Biochemist: Which surface does this nanobody cover on the FAD-binding FR-type domain of Candida albicans flavohemoprotein?

The target is: RWFKDFKVTRIVQECKDVKSVYFTPVDKDLLPLPKPERGQYLCFRWKLPGEEFEISREYSVSEFPKENEYRISVRHVPGGKISGYIHNNLKVGDILKVAPPAGNFVYD

The starting nanobody is: QLQLVESGGGLVQAGGSLRLSCTASGSADYMGWFRQGPGKEREFVAYISWSSGSTYYADSVKGRFTISRDNAKNTLYLQMNSLKSEDTAVYYCAAIPPGGNFYDVWGKGTRVTVSS

Predicted starting complex, target first:
């Protein structure tokens, strides 16, 4: 079981083609959230309407405001399924499937 | 599969110091300490990013406790100074294993009693 439920708490339009999404774990036992290291990212599993299978995507945390909340900032890519869903359909209160920080960290 | 074994708990007088150890049987991305005092819910104490060594502390222990790691021994430490009776608890080591989930792996705990 890799992914935990996070609830979207806030969505901010940063500019014409970038939205920031704030989200916090549904299960308080996940706190404190680990701060992603430089070069790491969060893995998401997305279940989109009309898609048979879930889609995996990785986003870097754009800010770690508090130990109880993550933020990502997503650029709208024309034709992009996930960026399009985030920009056009995602709402406060929706559930995201999120795994802990992963990826290649440069040790030196 | 990843196993964590705590040690170093005991009885100590208020104002004293104690060092806890947690030996891991394998790799972790993050490791930390939690504690549960009598009649209380489990609470966060400190965690460390294993790769970078960056540390994070609960406000209640900042300036008194120091988390550290020894990569060669695969061991996490908690140096506890200026102990208070409110620090009395069972201390648990917890980890986020590589490719695992948030605080998926826990030790059995080590008891710390701070006497007045």

Structural biologist: Mostly proline-rich loops, target residues 31 to 37 and 100 to 107, along with the N-terminus and nearby strand and helix residues. Numbering is sequential along each chain, rather than by an antibody scheme. Every structure and binding outcome here is computed, not measured. The baseline is the best design so far.

Biochemist: Does Y103W undermine what the starting binder already does well?

Structural biologist: No, it builds on it, with a large predicted gain. Like tyrosine, tryptophan rests against target L30 and P32 and hydrogen-bonds to the P32 backbone. Elsewhere, binder Y47 loses its bond to the target L33 backbone, and binder F102 leaves target K4. Those contacts don't explain the gain, though the broader ring may cover the nonpolar patch better. W103 joins the baseline.

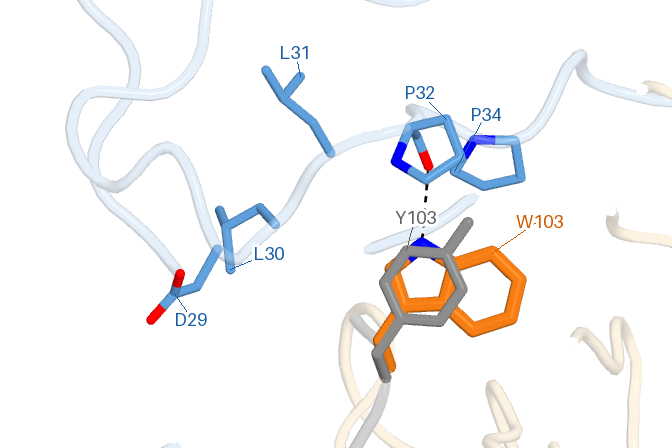
Y103W beside target L30, P32 and P34, with the old side chain gray, the new one orange and target residues blue. In every panel, a dashed line is a polar contact in that particular model; the discussion ignores those that don't recur across predictions.

Biochemist: What happens to binding with Y56F?

Structural biologist: Predicted binding stays put, and so does the baseline. Either ring lies against target K35, suggesting that the hydroxyl adds little.

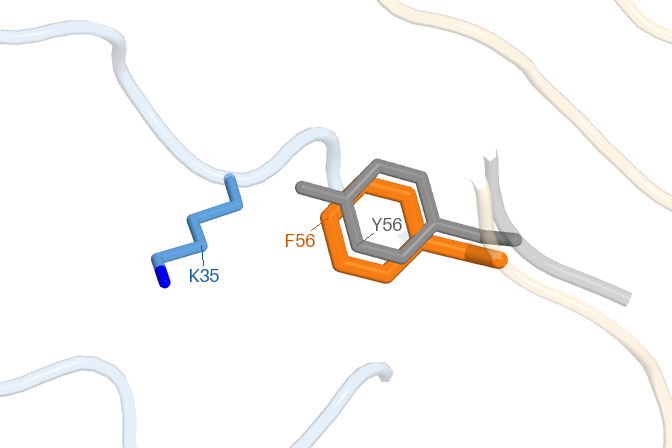
Y56F beside target K35.

Biochemist: Is the I96W variant an improvement over the baseline?

Structural biologist: No, it's a large step backward in predicted binding. Binder I96 fits against target P34 and P100, whereas the tryptophan variant can't be placed reliably. The space by those prolines is probably too small for an indole.

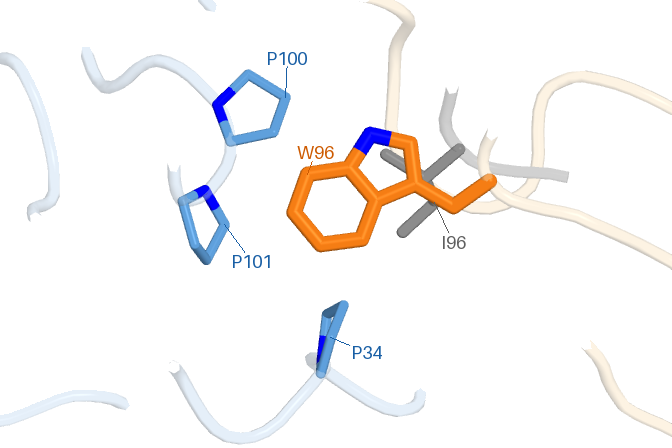
I96W near target P34, P100 and P101.

Biochemist: Would you expect N101Y to destabilise the complex?

Structural biologist: Yes, I'd expect it to, severely. Binder N101 hydrogen-bonds to the backbone of target R1 and W2 and touches K4 and P100. Tyrosine instead meets target Q40, L42 and Y70, and the binder shifts. Binder D104 gains a salt bridge to target K4, but binder Y30 and S52 lose their bonds to target Q40 and E37. The small amide seems to anchor this loop at the target's N-terminus.

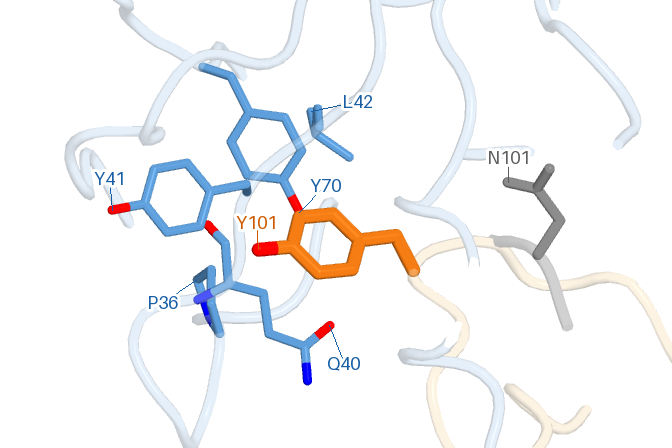
N101Y near target Q40, L42 and Y70, with the old binder laid onto the new pose.

Biochemist: Is binding diminished in the F102L variant?

Structural biologist: Yes, predicted binding is greatly diminished. Binder F102 sits in a hydrophobic pocket of target F6, L30, L33, P34, Y70, A99 and P100. Leucine reaches only L30, P34 and P100, and neighbouring binder N101 loses touch with target P100. Leucine is nonpolar but apparently too small to fill the pocket.

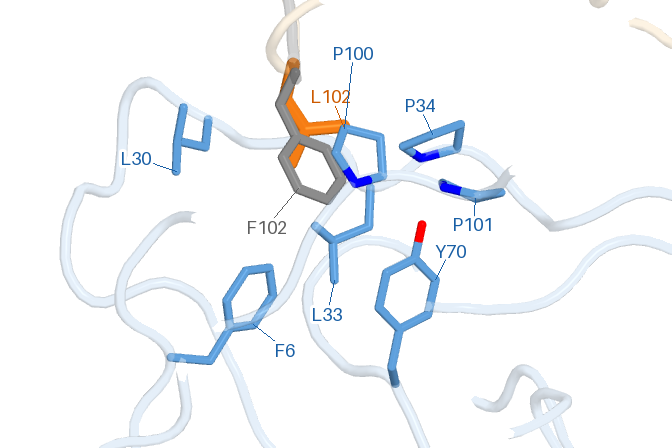
F102L among target F6, L30, L33, P34, Y70 and P100.

Biochemist: In which direction does I96R push binding?

Structural biologist: Downward, in the prediction. Arginine keeps isoleucine's contact with target P100 and adds a hydrogen bond to the P101 backbone, but gives up P34. Binder Y47 also leaves target P34, and binder Y30 loses its bonds to target K35 and Q40. The new bond seems not to repay that disruption.

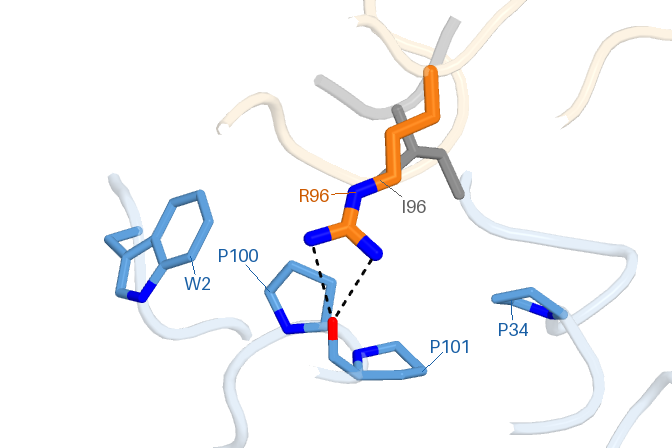
I96R near target W2, P34, P100 and P101.

Biochemist: Does F102I undermine what the baseline does well?

Structural biologist: Yes, it badly undermines modelled binding. Of phenylalanine's pocket contacts, isoleucine retains just target L30, P34 and P100, and binder N101 again parts from target P100. Moving the branch point apparently can't replace the reach of a flat ring.

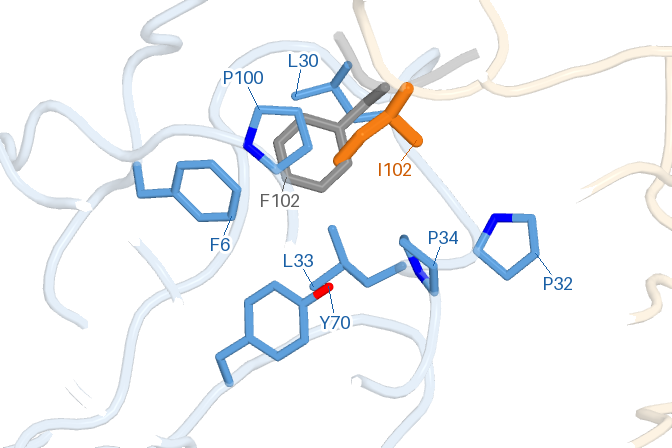
F102I among target F6, L30, P34, Y70 and P100.

Biochemist: Suppose S27L goes in. What happens to binding?

Structural biologist: It's predicted to stay about level. Binder S27 only grazes target D108, and leucine finds no lasting partner, so the position probably lies too far out to matter. The baseline keeps serine.

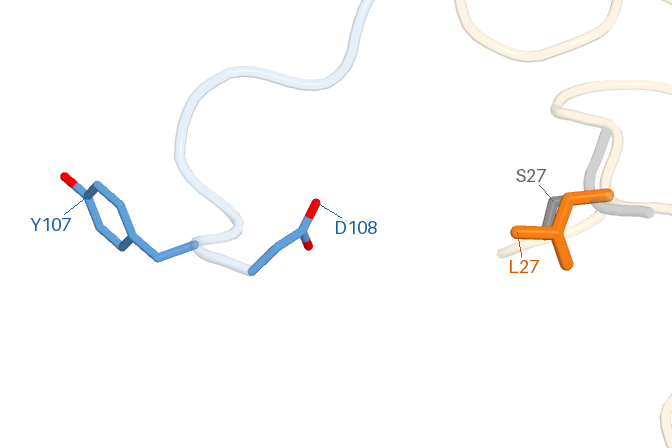
S27L with target Y107 and D108.

Biochemist: Is Y56H an improvement?

Structural biologist: No, its predicted binding is on par, so binder Y56 stays. Histidine leans on target K35 just as tyrosine and phenylalanine do, which suggests that various rings can serve here.

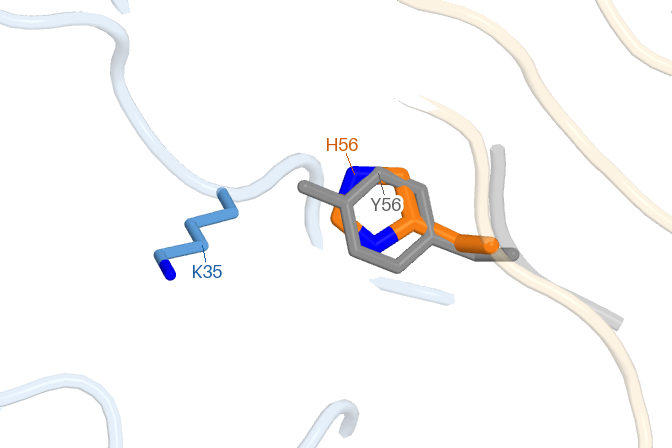
Y56H beside target K35.

Biochemist: Would you expect G100R to destabilise the complex?

Structural biologist: Yes, the predicted loss is large. Binder G100 just brushes target P100, and the arginine variant yields no trustworthy arrangement, so contacts can't give the reason. The loop may need glycine's small size or backbone freedom.

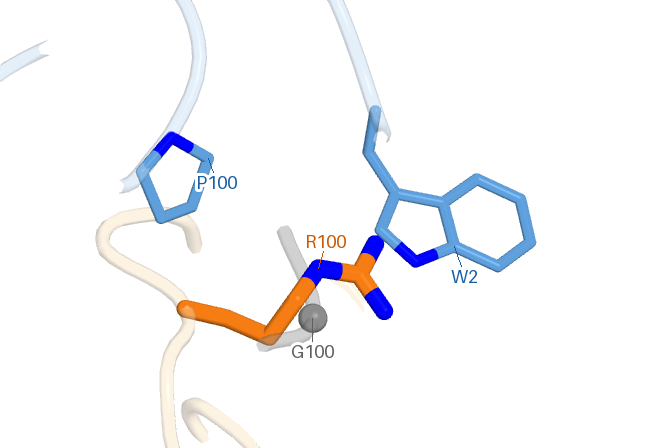
G100R near target W2 and P100.

Biochemist: Is binding diminished with N101M?

Structural biologist: Yes, computed binding falls sharply. Methionine can't reproduce asparagine's bonds to the target R1 and W2 backbone, and settles against target P36, Q40, L42 and Y70. The binder shifts, again pairing its D104 with target K4, while its Y47 loses hold of target P34 and K35. As with tyrosine, new packing seems a poor trade for the backbone anchor.

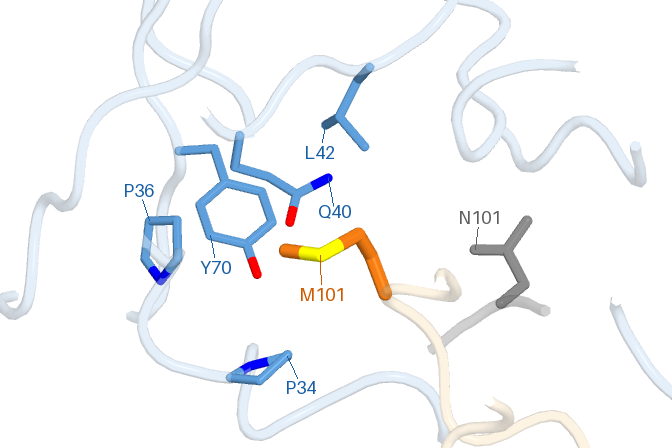
N101M near target P36, Q40, L42 and Y70, with the old binder laid onto the new pose.

Biochemist: Which way does F102Y push binding?

Structural biologist: Predicted binding goes down. Tyrosine keeps most of the pocket contacts, trades target Y70 for K4 and hydrogen-bonds to the target A99 backbone. However, binder N101 loses its bond to target W2 and its contact with P100. Keeping the ring probably limits the damage, while accommodating the hydroxyl may unsettle the neighbouring anchor.

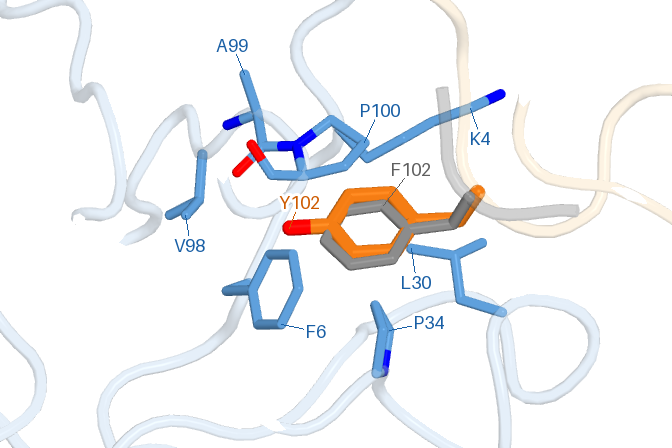
F102Y among target K4, F6, L30, P34, A99 and P100.

Biochemist: Does F102M undermine the baseline?

Structural biologist: Yes, it's predicted to bind far less well. Phenylalanine spans the pocket from target F6 to P100, but the methionine variant's placement is too uncertain to assign contacts. A flexible chain presumably fills that space less well than a rigid ring.

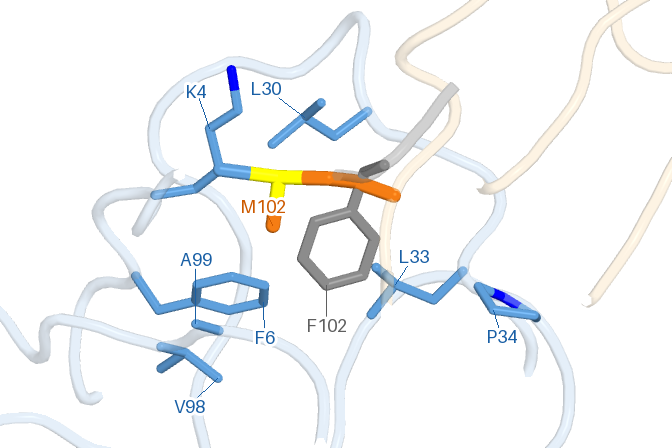
F102M with target F6, L30, L33, P34 and A99.

Biochemist: What does introducing G100W do to binding?

Structural biologist: Modelled binding decreases steeply. Where glycine hardly meets target P100, tryptophan presses on both W2 and P100, but the binder moves. Its N101 swaps the target W2 backbone for Q40, and its S52 loses the bond to target E37. Taken with arginine, this suggests there is little room for bulk here.

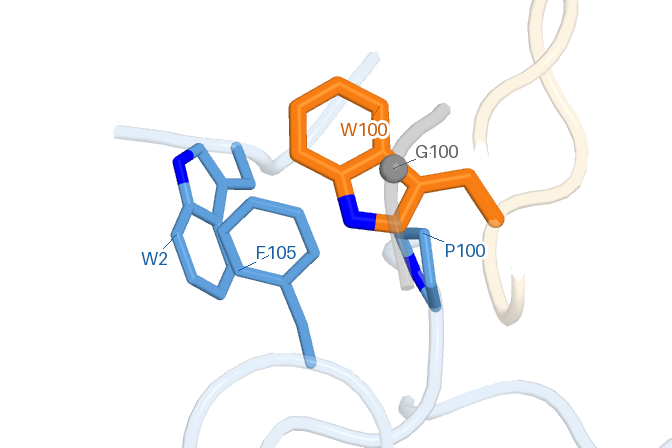
G100W near target W2, P100 and F105, with the old binder laid onto the new pose.

Biochemist: Does the Y30Q variant improve on the baseline?

Structural biologist: No, it's predicted to be a big step back. Binder Y30 lies against target P34 and hydrogen-bonds to Q40 and the K35 backbone. With glutamine, no dependable binding geometry emerges. Since glutamine can also form hydrogen bonds, the missing ring may be the greater loss.

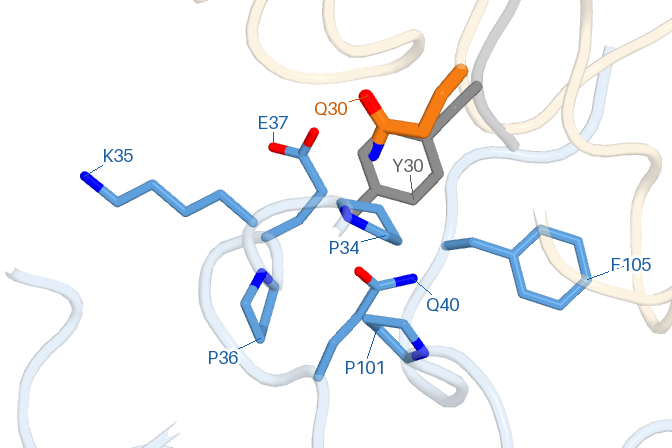
Y30Q near target P34, K35, Q40 and P101.

Biochemist: Would you expect F102D to make the complex less stable?

Structural biologist: Yes, far less stable by prediction. No convincing pose replaces phenylalanine's fit in the target pocket. Aspartate is short and charged, and stripping away its water among leucines and prolines is likely costly.

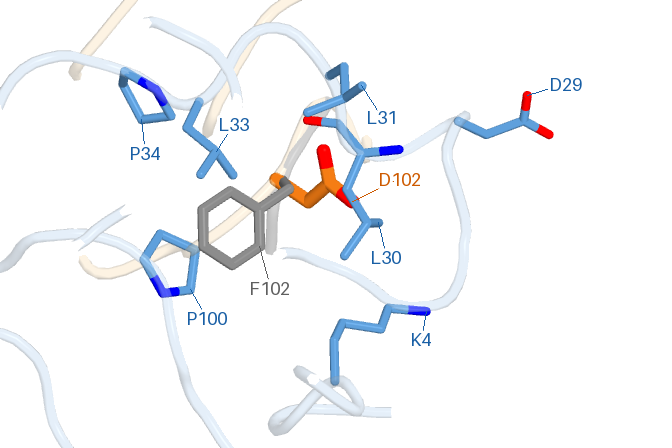
F102D near target K4, L30, L33, P34 and P100, with the variant laid onto the earlier design's pose.

Biochemist: Does the Y47Q substitution diminish binding?

Structural biologist: Yes, the predicted drop is large. Binder Y47, in the framework, covers target P32 and P34 and bonds to the K35 backbone. The glutamine variant can't be positioned with confidence, plausibly because it lacks an aromatic face for those prolines.

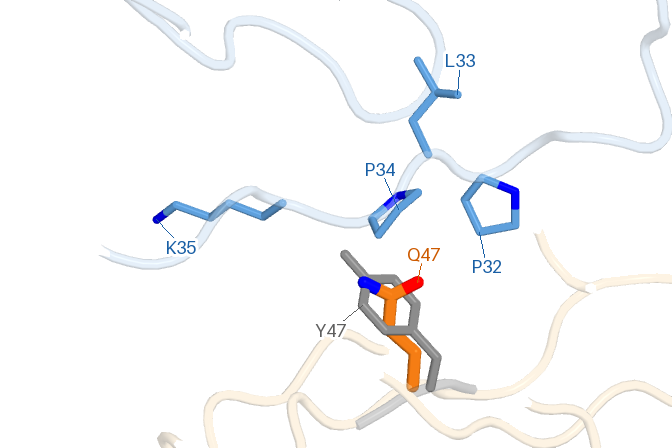
Y47Q beside target P32, L33, P34 and K35.

Biochemist: In which direction does Y30W push binding?

Structural biologist: Upward, according to the prediction. Tryptophan gives up tyrosine's hydrogen bonds to target K35 and Q40, keeps P34 and also reaches target P101. Together with the glutamine result, that suggests aromatic surface against the prolines matters more here than polar bonds. W30 joins the baseline.

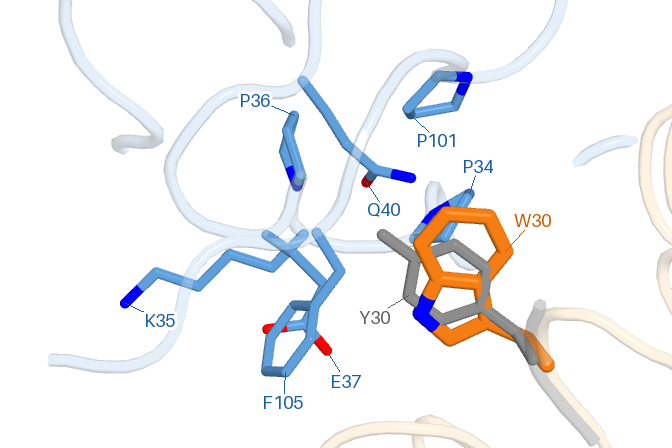
Y30W near target P34, K35, Q40 and P101.

Biochemist: Which design is best overall?

Structural biologist: The one carrying Y103W and Y30W. It is predicted to bind far better than the starting nanobody, and its interface is modelled with confidence.

Its sequence is: QLQLVESGGGLVQAGGSLRLSCTASGSADWMGWFRQGPGKEREFVAYISWSSGSTYYADSVKGRFTISRDNAKNTLYLQMNSLKSEDTAVYYCAAIPPGGNFWDVWGKGTRVTVSS

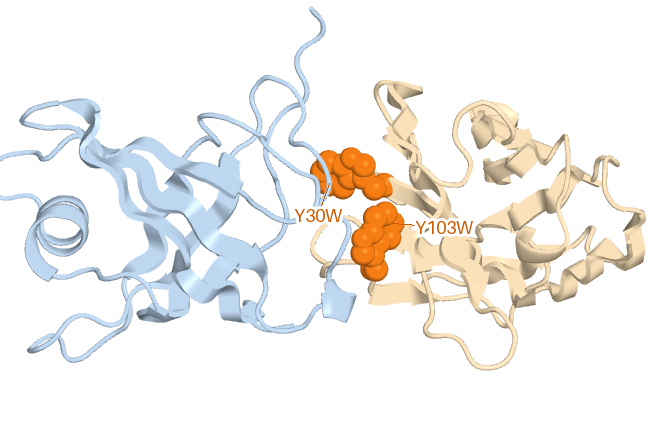
The whole final complex, with the target pale blue, the binder pale orange and the changed side chains, W30 and W103, as orange spheres.

Biochemist: So what does this target want from a binder?

Structural biologist: The predictions favor aromatic faces against its prolines: binder W103 on target L30 and P32, binder W30 on target P34 and P101, and binder Y47 on target P32 and P34. For the hydrophobic pocket, they prefer phenylalanine at binder position 102. Tyrosine does worse there, and leucine, isoleucine, methionine and aspartate do far worse.

Nearby, they favor the binder's smaller residues: nonpolar I96 against the prolines, glycine at 100, and N101 bonding to the target's N-terminal backbone. Binder S49 and S52 keep hydrogen bonds to target E37, though no substitution tests them. Binder position 56 accepts each ring tried, and leucine at 27 makes little difference.

The predictions argue against adding bulk at binder positions 96, 100 or 101, replacing the rings at 30 or 47 with glutamine, or gaining a new polar contact at the expense of the surrounding fit.